Interviewer: The target is a CPCC family cysteine-rich protein from Bacillales: MQREKCPCCGFPTLDERGGYDICELCNWEDDGQDDLYADEVWGGPNGDYSLTEARRNFNKHLIMYRDNINILSQTDKKLKPKRS

The starting antibody Fv, with heavy (HC) and light (LC) chains each numbered sequentially, is: VH: EVQLQESGPSLVKPSQTLSLTCSVTGDSVSSRQWSWIRKFPGNKLEYMGYINYSGGTGYHPSLKSRISITRDTSKNQYYLQLNSVTTEDTATYYCARTYGPYWGQGTSVTVSS VL: DIVLTQSPATLSVTPGDSVSLSCRASQSVNRALHWYQQKSHESPRLLIKYIDQSMSGIPSRFSGSGSGTDFTLSINSVETEDFGMYFCQQDYGNLFTFGGGTKLEIK

Structure prediction before any mutation:
Amino acid sequence: MQREKCPCCGFPTLDERGGYDICELCNWEDDGQDDLYADEVWGGPNGDYSLTEARRNFNKHLIMYRDNINILSQTDKKLKPKRS
Amino acid sequence: EVQLQESGPSLVKPSQTLSLTCSVTGDSVSSRQWSWIRKFPGNKLEYMGYINYSGGTGYHPSLKSRISITRDTSKNQYYLQLNSVTTEDTATYYCARTYGPYWGQGTSVTVSS
Amino acid sequence: DIVLTQSPATLSVTPGDSVSLSCRASQSVNRALHWYQQKSHESPRLLIKYIDQSMSGIPSRFSGSGSGTDFTLSINSVETEDFGMYFCQQDYGNLFTFGGGTKLEIK
């Protein structure tokens, strides 16, 4: 069964888009944001940051410290990145 | 699939404490934010408060002095306590996951002498 | 507090009519405006999230529109199963609020 890609991390971790599933890799709770609205802060389960900010935080962590993608899902579950 | 079910008394006397339980299946109480909502006679809905994934709470200002939302993660349940009830607290009470479509069926509570 | 004002309070229609339900916010709620349906003896059902994003399984006759402070739920060709209460809800502010509701009833 083919899974949908998480809009934050790009990995196929969701059963459907926009269903409030939590991505097991990056902890994004998918409220349906996509590229069209990525720069907007929607609020809701992902708090004060936009999808663009969430993507940057995920990519920066992987670039800076780890080649193991799962570290964010284990150490940062439900963490909200500091707002810039 | 996520399911929520409210339980508790249907009749409470004025000045007593209303205590309700929400039992959650298909999701973890410790992983999400959970809310209590009530519907008054006349179809007005009021967001009462929430408990988040770290156990922190937020409450409607008009209820702050007498509301408490708690959880027991080992039972996968969260709770509402509303102290010093009056007849104005008569309502249908819902538990819900704060974000998303998941609501309990609701439980009717009457506050009467 | 962000006040949501719904109008009209009651809509009496015949099945097959198309209707629009209004929700106006006292200040901007950005995209955090959602629509619920509640039928007698049921819990609220989320129809539309974030202004115009339909939930899975919601009939295509339901649609949402608007921006900022003025929002609309449209029902194209009302079915008998659609009668009941409709609420808008915002979760932009620190205190989540609901509109007063619109009752959709058979004429």

Designer: Every structure and binding effect here comes from computation, not from measurement.

Interviewer: What does HC Y99V do? Tyr99, in CDR-H3, rests against the target's Tyr20, Gly44 and Pro45.

Designer: It is predicted to bind more weakly than the starting design, our reference. No reliable pose emerges, but valine is probably too short to cover the same surface.

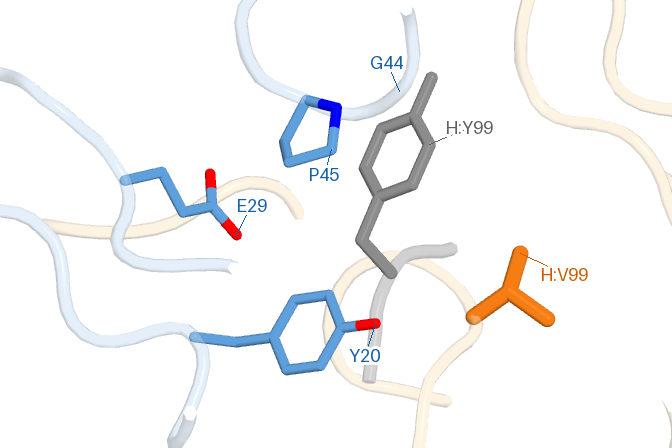
HC Y99V near the target's Tyr20, Gly44 and Pro45, with the old side chain gray, the new one orange and target residues blue. Only one of the repeated predictions is pictured each time, with dashes for its possible hydrogen bonds; the text follows the consensus of the predictions, so the two can differ.

Interviewer: LC Arg31, in CDR-L1, lies against the target's Tyr37 and Trp42. What about R31A?

Designer: The predicted effect is negative, and the pose is uncertain. Alanine presumably cannot replace a long side chain lying along aromatic rings.

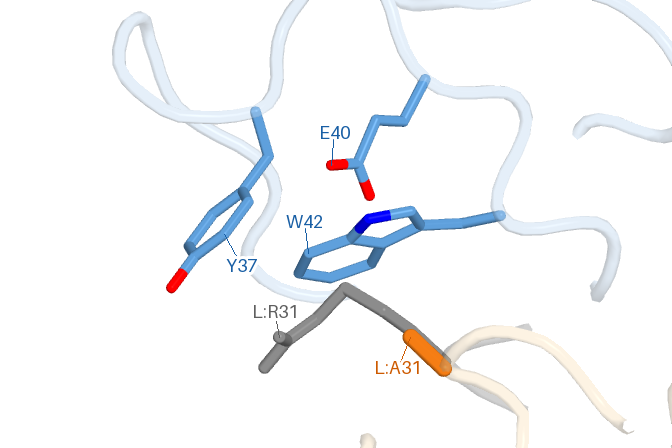
LC R31A, overlaid on the reference pose, with the target's Tyr37 and Trp42.

Interviewer: HC Arg32, in CDR-H1, hydrogen-bonds to the target's Tyr20 backbone, touches Ile22 and forms a salt bridge with Glu29. And HC R32W?

Designer: That scores far below the reference, with no trustworthy placement. Tryptophan gives up the charge, and its double ring may be too bulky here.

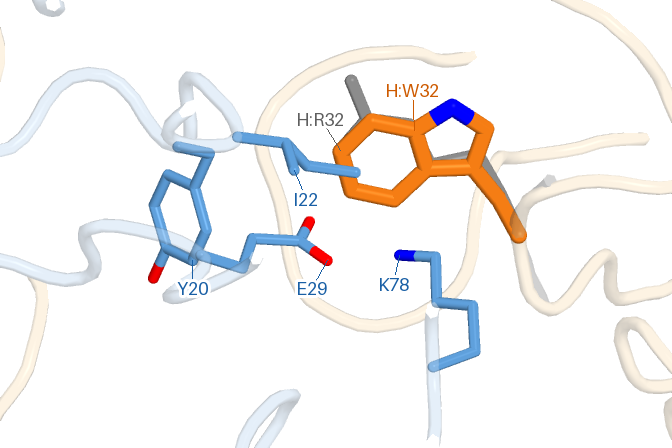
HC R32W, overlaid on the reference pose, with the target's Tyr20, Ile22 and Glu29.

Interviewer: How does HC Y99M fare, replacing the ring against the target's Tyr20, Gly44 and Pro45?

Designer: It is a much poorer predicted binder, without a dependable pose. Together with valine, this suggests that hydrophobicity alone cannot replace the flat ring.

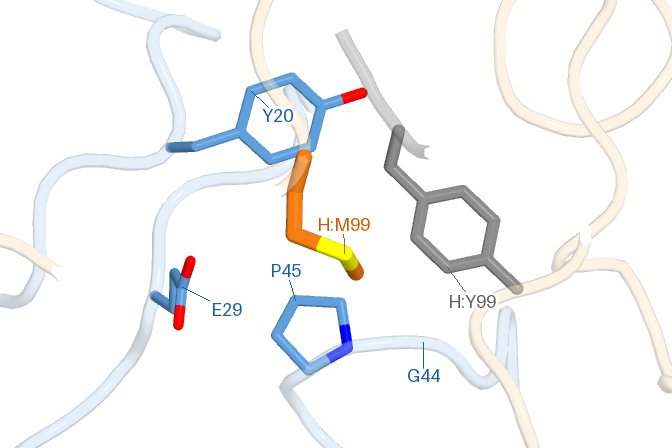
HC Y99M beside the target's Tyr20, Gly44 and Pro45.

Interviewer: LC Lys49, a framework residue, hydrogen-bonds to the target's Gly18 and Asp31 backbones and touches Tyr20. What happens with K49Y?

Designer: It is predicted to bind more weakly, and its placement is unresolved. Backbone carbonyls may prefer a flexible, positively charged donor to a rigid ring.

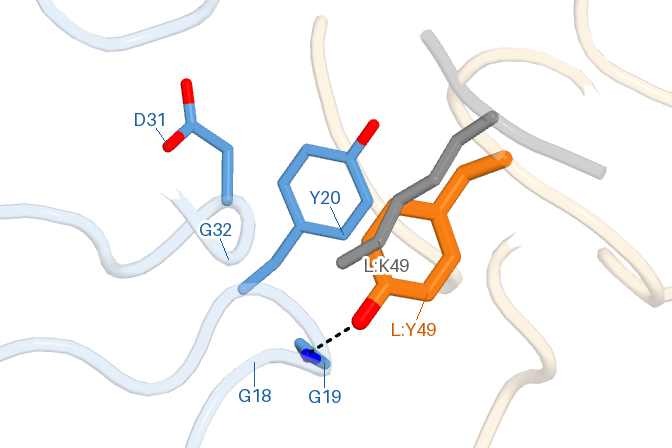
LC K49Y with the target's Gly18, Tyr20 and Asp31.

Interviewer: And LC Y50R? This CDR-L2 tyrosine hydrogen-bonds to the target's Asp31 and nestles against it and Trp42.

Designer: It scores below the reference, with no convincing pose. Arginine could pair with aspartate in principle, but the ring's fit against Trp42 may matter more.

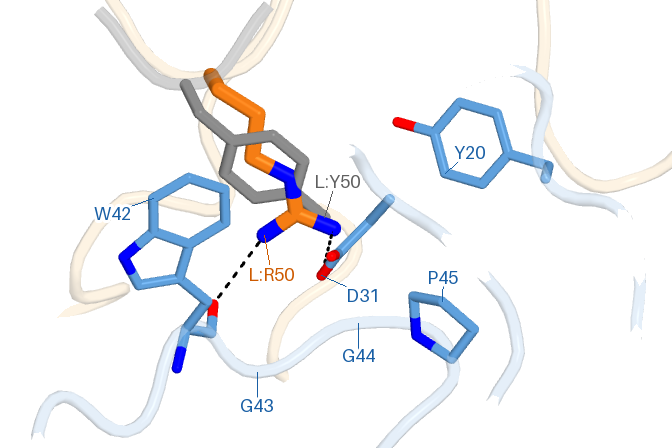
LC Y50R near the target's Asp31 and Trp42.

Interviewer: Next is HC R32H + LC K49R + LC Y92N. Arg32 contacts the target's Tyr20, Ile22 and Glu29, and Lys49 its Gly18, Tyr20 and Asp31. Tyr92, in CDR-L3, has no lasting contact.

Designer: This variant is predicted to bind more tightly and becomes the reference. The pose shifts. His32 hydrogen-bonds to the target's Asp21 and Gly19 backbone and leans on Tyr20. Arg49 lies against Gly18 and bonds to its backbone, while Asn92 grazes Gly43 and Gly44.

Elsewhere, HC Tyr53 gains contact with the target's Ile22, HC Arg97 with its Gly19 backbone, and LC Asn30 with its Val41. The new seating may explain the gain, but this variant cannot credit any single substitution.

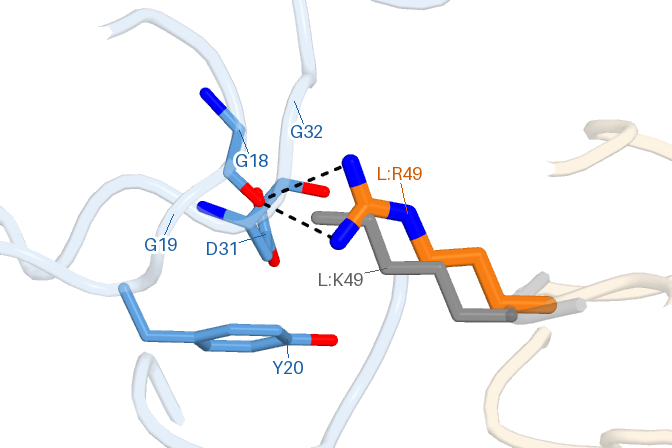
LC K49R with the target's Gly18, Tyr20 and Asp31.

Interviewer: What does HC H32Y do to that histidine beside the target's Gly19, Tyr20 and Asp21?

Designer: The predicted effect is positive, so Tyr32 is carried forward. It only brushes those residues, which does little to explain the result. HC Tyr53 gains a hydrogen bond to the target's Glu29, so the benefit may be indirect.

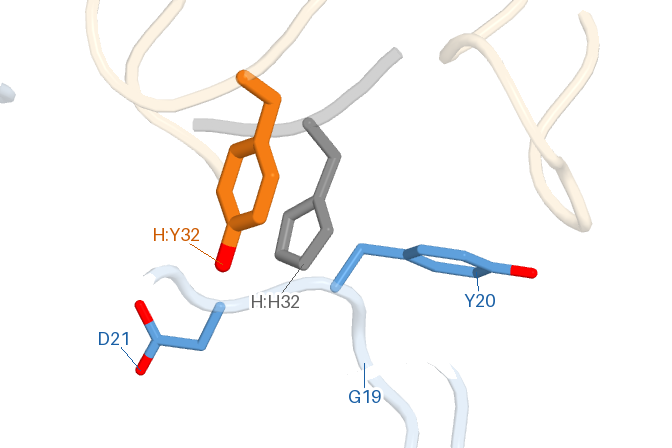
HC H32Y beside the target's Gly19, Tyr20 and Asp21.

Interviewer: HC Arg97, in CDR-H3, hydrogen-bonds to the target's Gly19 backbone. How about R97G?

Designer: It is predicted to bind far more weakly. Glycine makes no persistent contact, and LC Tyr50 loses a hydrogen bond to the target's Tyr20. Arginine probably both anchors that target loop and supports CDR-H3's shape.

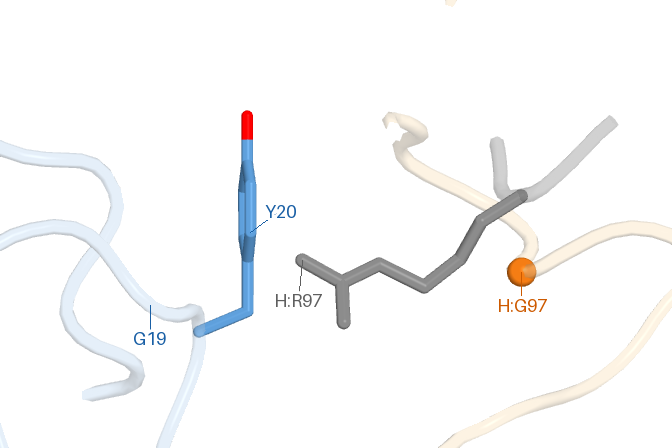
HC R97G near the target's Gly19 and Tyr20.

Interviewer: And LC R31K? Arg31 now lies along the target's Tyr37, Glu40 and Trp42, with a salt bridge to Glu40 and a backbone-to-backbone hydrogen bond to Trp42.

Designer: That is a poorer predicted binder. Lysine keeps the backbone bond and still touches Glu40 and Trp42, but loses Tyr37 and the salt bridge. Arginine's broad, flat tip seems to supply more than charge.

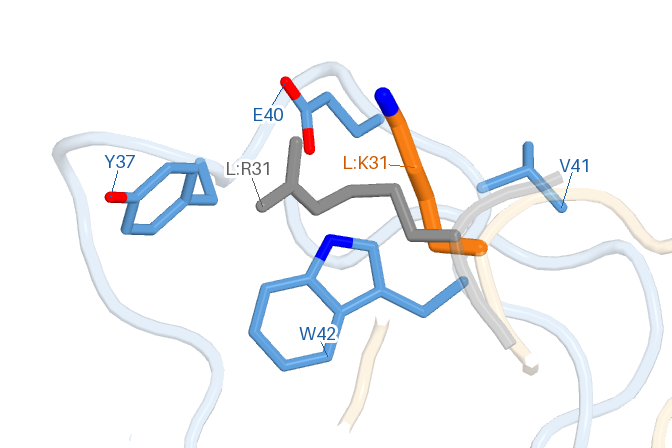
LC R31K with the target's Tyr37, Glu40 and Trp42.

Interviewer: LC Arg49 hydrogen-bonds to the target's Tyr20 and Gly18 backbone. What if R49K restores lysine?

Designer: It scores below the reference. Lysine bonds to the target's Asp31 backbone instead, and LC Tyr50 loses its bond to Tyr20. Arginine's several donors likely bridge Gly18 and Tyr20 better.

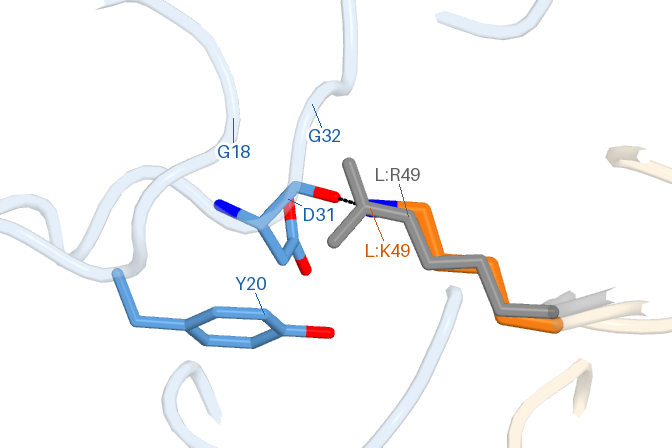
LC R49K among the target's Gly18, Tyr20 and Asp31.

Interviewer: HC Pro101, in CDR-H3, has no consistent target contact. What comes of P101M?

Designer: The variant is predicted to bind more tightly and takes over as the reference. Met101 settles against the target's Gly19 and Tyr20, while LC Tyr50 switches its hydrogen bond from Tyr20 to Asp31. The longer nonpolar side chain probably covers surface that proline cannot reach.

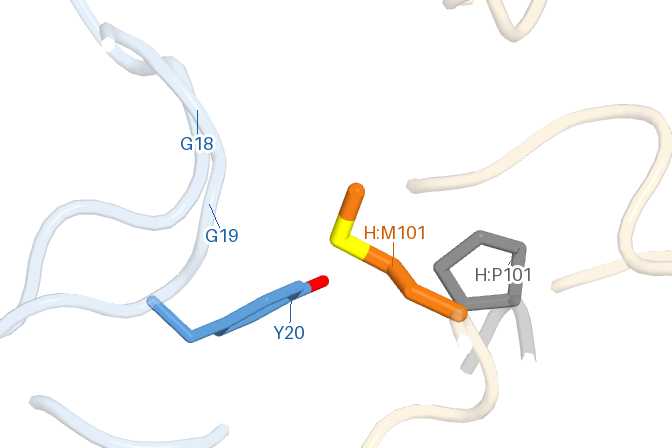
HC P101M beside the target's Gly19 and Tyr20.

Interviewer: HC Tyr53, in CDR-H2, touches the target's Ile22 and Lys78 and hydrogen-bonds to Glu29. And Y53M?

Designer: Predicted binding is essentially unchanged, and tyrosine stays. Methionine keeps only the Ile22 contact, so nonpolar packing may be what counts here. That also casts doubt on the Glu29 bond as the explanation for HC H32Y.

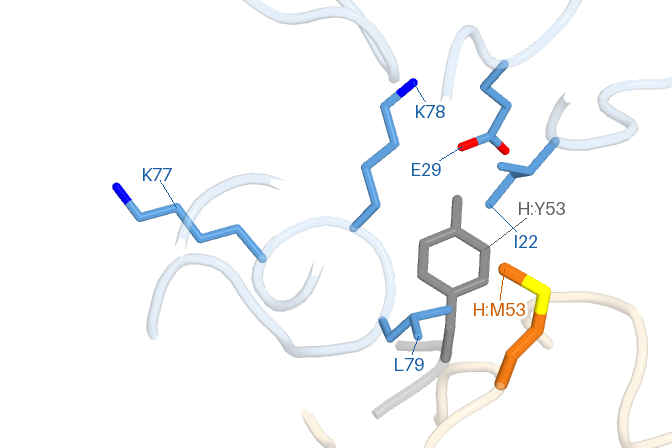
HC Y53M with the target's Ile22, Glu29 and Lys78.

Interviewer: Consider HC Y32H + LC R49K + LC N92Y. Tyr32 now rests on the target's Asp21 and hydrogen-bonds to it, Arg49 bonds to Gly18 and Tyr20, and Asn92 skims Gly43 and Gly44.

Designer: The predicted effect is strongly negative. His32 keeps the Asp21 bond without the packing. Lys49 bonds to the Gly18 and Asp31 backbones and merely leans on Tyr20. Tyr92 grazes Gly43 and Asp48, and LC Asn30 loses the target's Val41. Earlier variants favor Tyr32 and Arg49 individually, so these losses may add up; position 92's share is unknown.

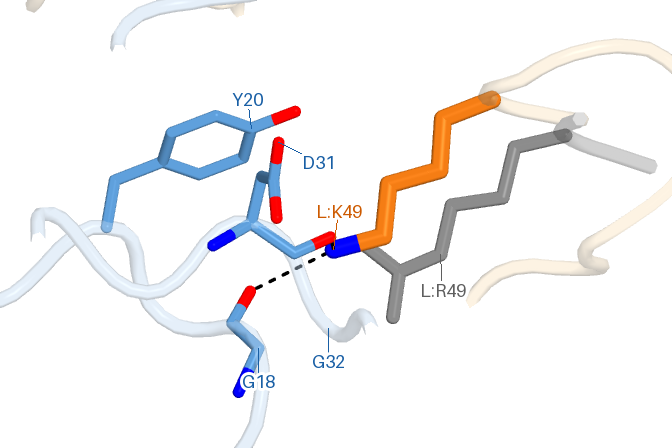
LC R49K, one of the combined substitutions, with the target's Gly18, Tyr20 and Asp31.

Interviewer: What about LC R31G, at the arginine spanning the target's Tyr37, Glu40 and Trp42?

Designer: It scores far below the reference and yields no reliable pose. Glycine removes the side chain needed for packing and the salt bridge, and may also loosen CDR-L1.

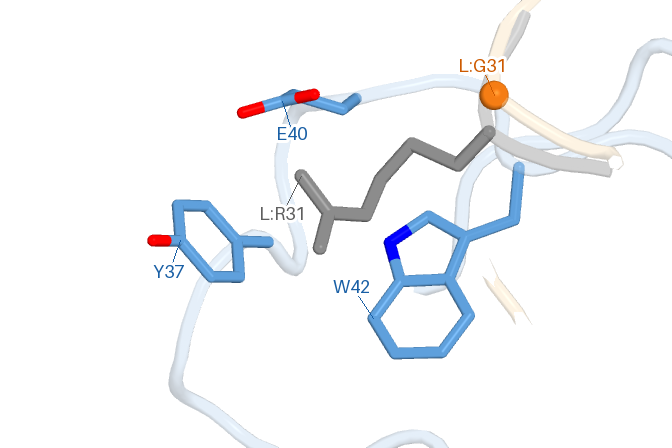
LC R31G, overlaid on the reference pose, with the target's Tyr37, Glu40 and Trp42.

Interviewer: And HC Y32F + HC Y99N + LC R49P? Tyr32 bonds to the target's Asp21, Tyr99 rests on Tyr20 and Pro45, and Arg49 bonds to Gly18 and Tyr20.

Designer: This is a much poorer predicted binder, with an uncertain pose. Phenylalanine lacks the hydroxyl, asparagine the ring, and proline any hydrogen-bond donor. Each could contribute, but their effects cannot be separated.

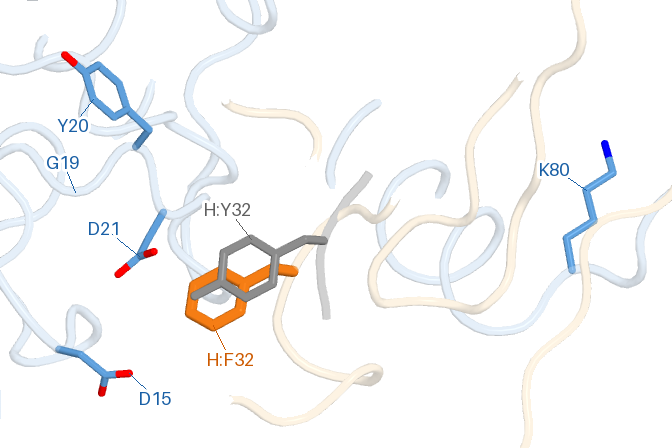
HC Y32F, one of the combined substitutions, near the target's Gly19, Tyr20 and Asp21.

Interviewer: With HC Met101 present, what does LC R49K alone do? Arg49 lies against the target's Gly18 and bonds to its backbone and to Tyr20.

Designer: It is predicted to bind more weakly. Lysine bonds to the Gly18 and Asp31 backbones but no longer to Tyr20. Every return to lysine loses that Tyr20 bond, which suggests it is part of arginine's advantage.

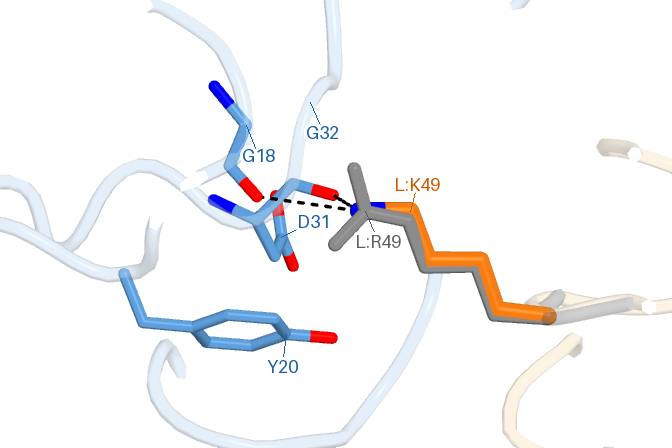
LC R49K beside the target's Gly18, Tyr20 and Asp31.

Interviewer: Which design is best overall?

Designer: The one carrying HC R32Y + HC P101M + LC K49R + LC Y92N. It is predicted to bind far more tightly than the starting design, with a confidently modelled interface.

Its sequence is: VH: EVQLQESGPSLVKPSQTLSLTCSVTGDSVSSYQWSWIRKFPGNKLEYMGYINYSGGTGYHPSLKSRISITRDTSKNQYYLQLNSVTTEDTATYYCARTYGMYWGQGTSVTVSS VL: DIVLTQSPATLSVTPGDSVSLSCRASQSVNRALHWYQQKSHESPRLLIRYIDQSMSGIPSRFSGSGSGTDFTLSINSVETEDFGMYFCQQDNGNLFTFGGGTKLEIK

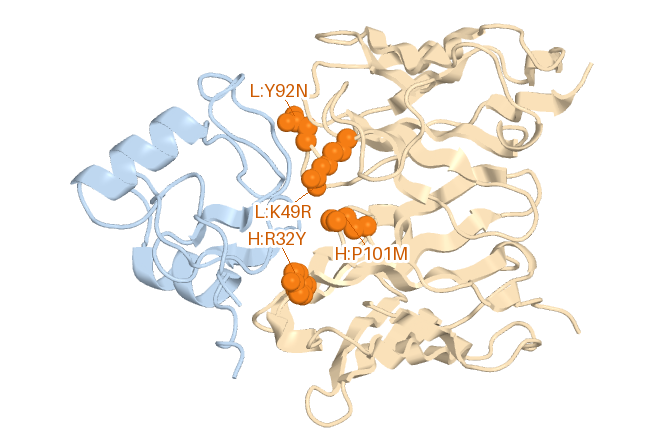
The whole final complex, with the target pale blue, the binder pale orange and side chains that differ from the start as orange spheres.

Interviewer: What does this target want from a binder?

Designer: The predictions favor gripping two patches. Around the target's Gly18 to Asp21, they favor arginines at HC 97 and LC 49 to donate hydrogen bonds to the backbone, tyrosine at HC 32 beside Asp21, and tyrosine at HC 99 and methionine at HC 101 to pack against Tyr20.

Around the target's Trp42, they favor arginine at LC 31, which also reaches Tyr37 and Glu40, and tyrosine at LC 50, which also bonds to Asp31. HC 53 accepts tyrosine or methionine against the target's Ile22, while LC Asn92 is never assessed alone.

They argue against tryptophan at HC 32, removing the rings at HC 99 or LC 50, and stripping the side chain from LC 31 or HC 97. At LC 31 and LC 49, even lysine is predicted to fall short, so arginine's shape appears to matter along with its charge.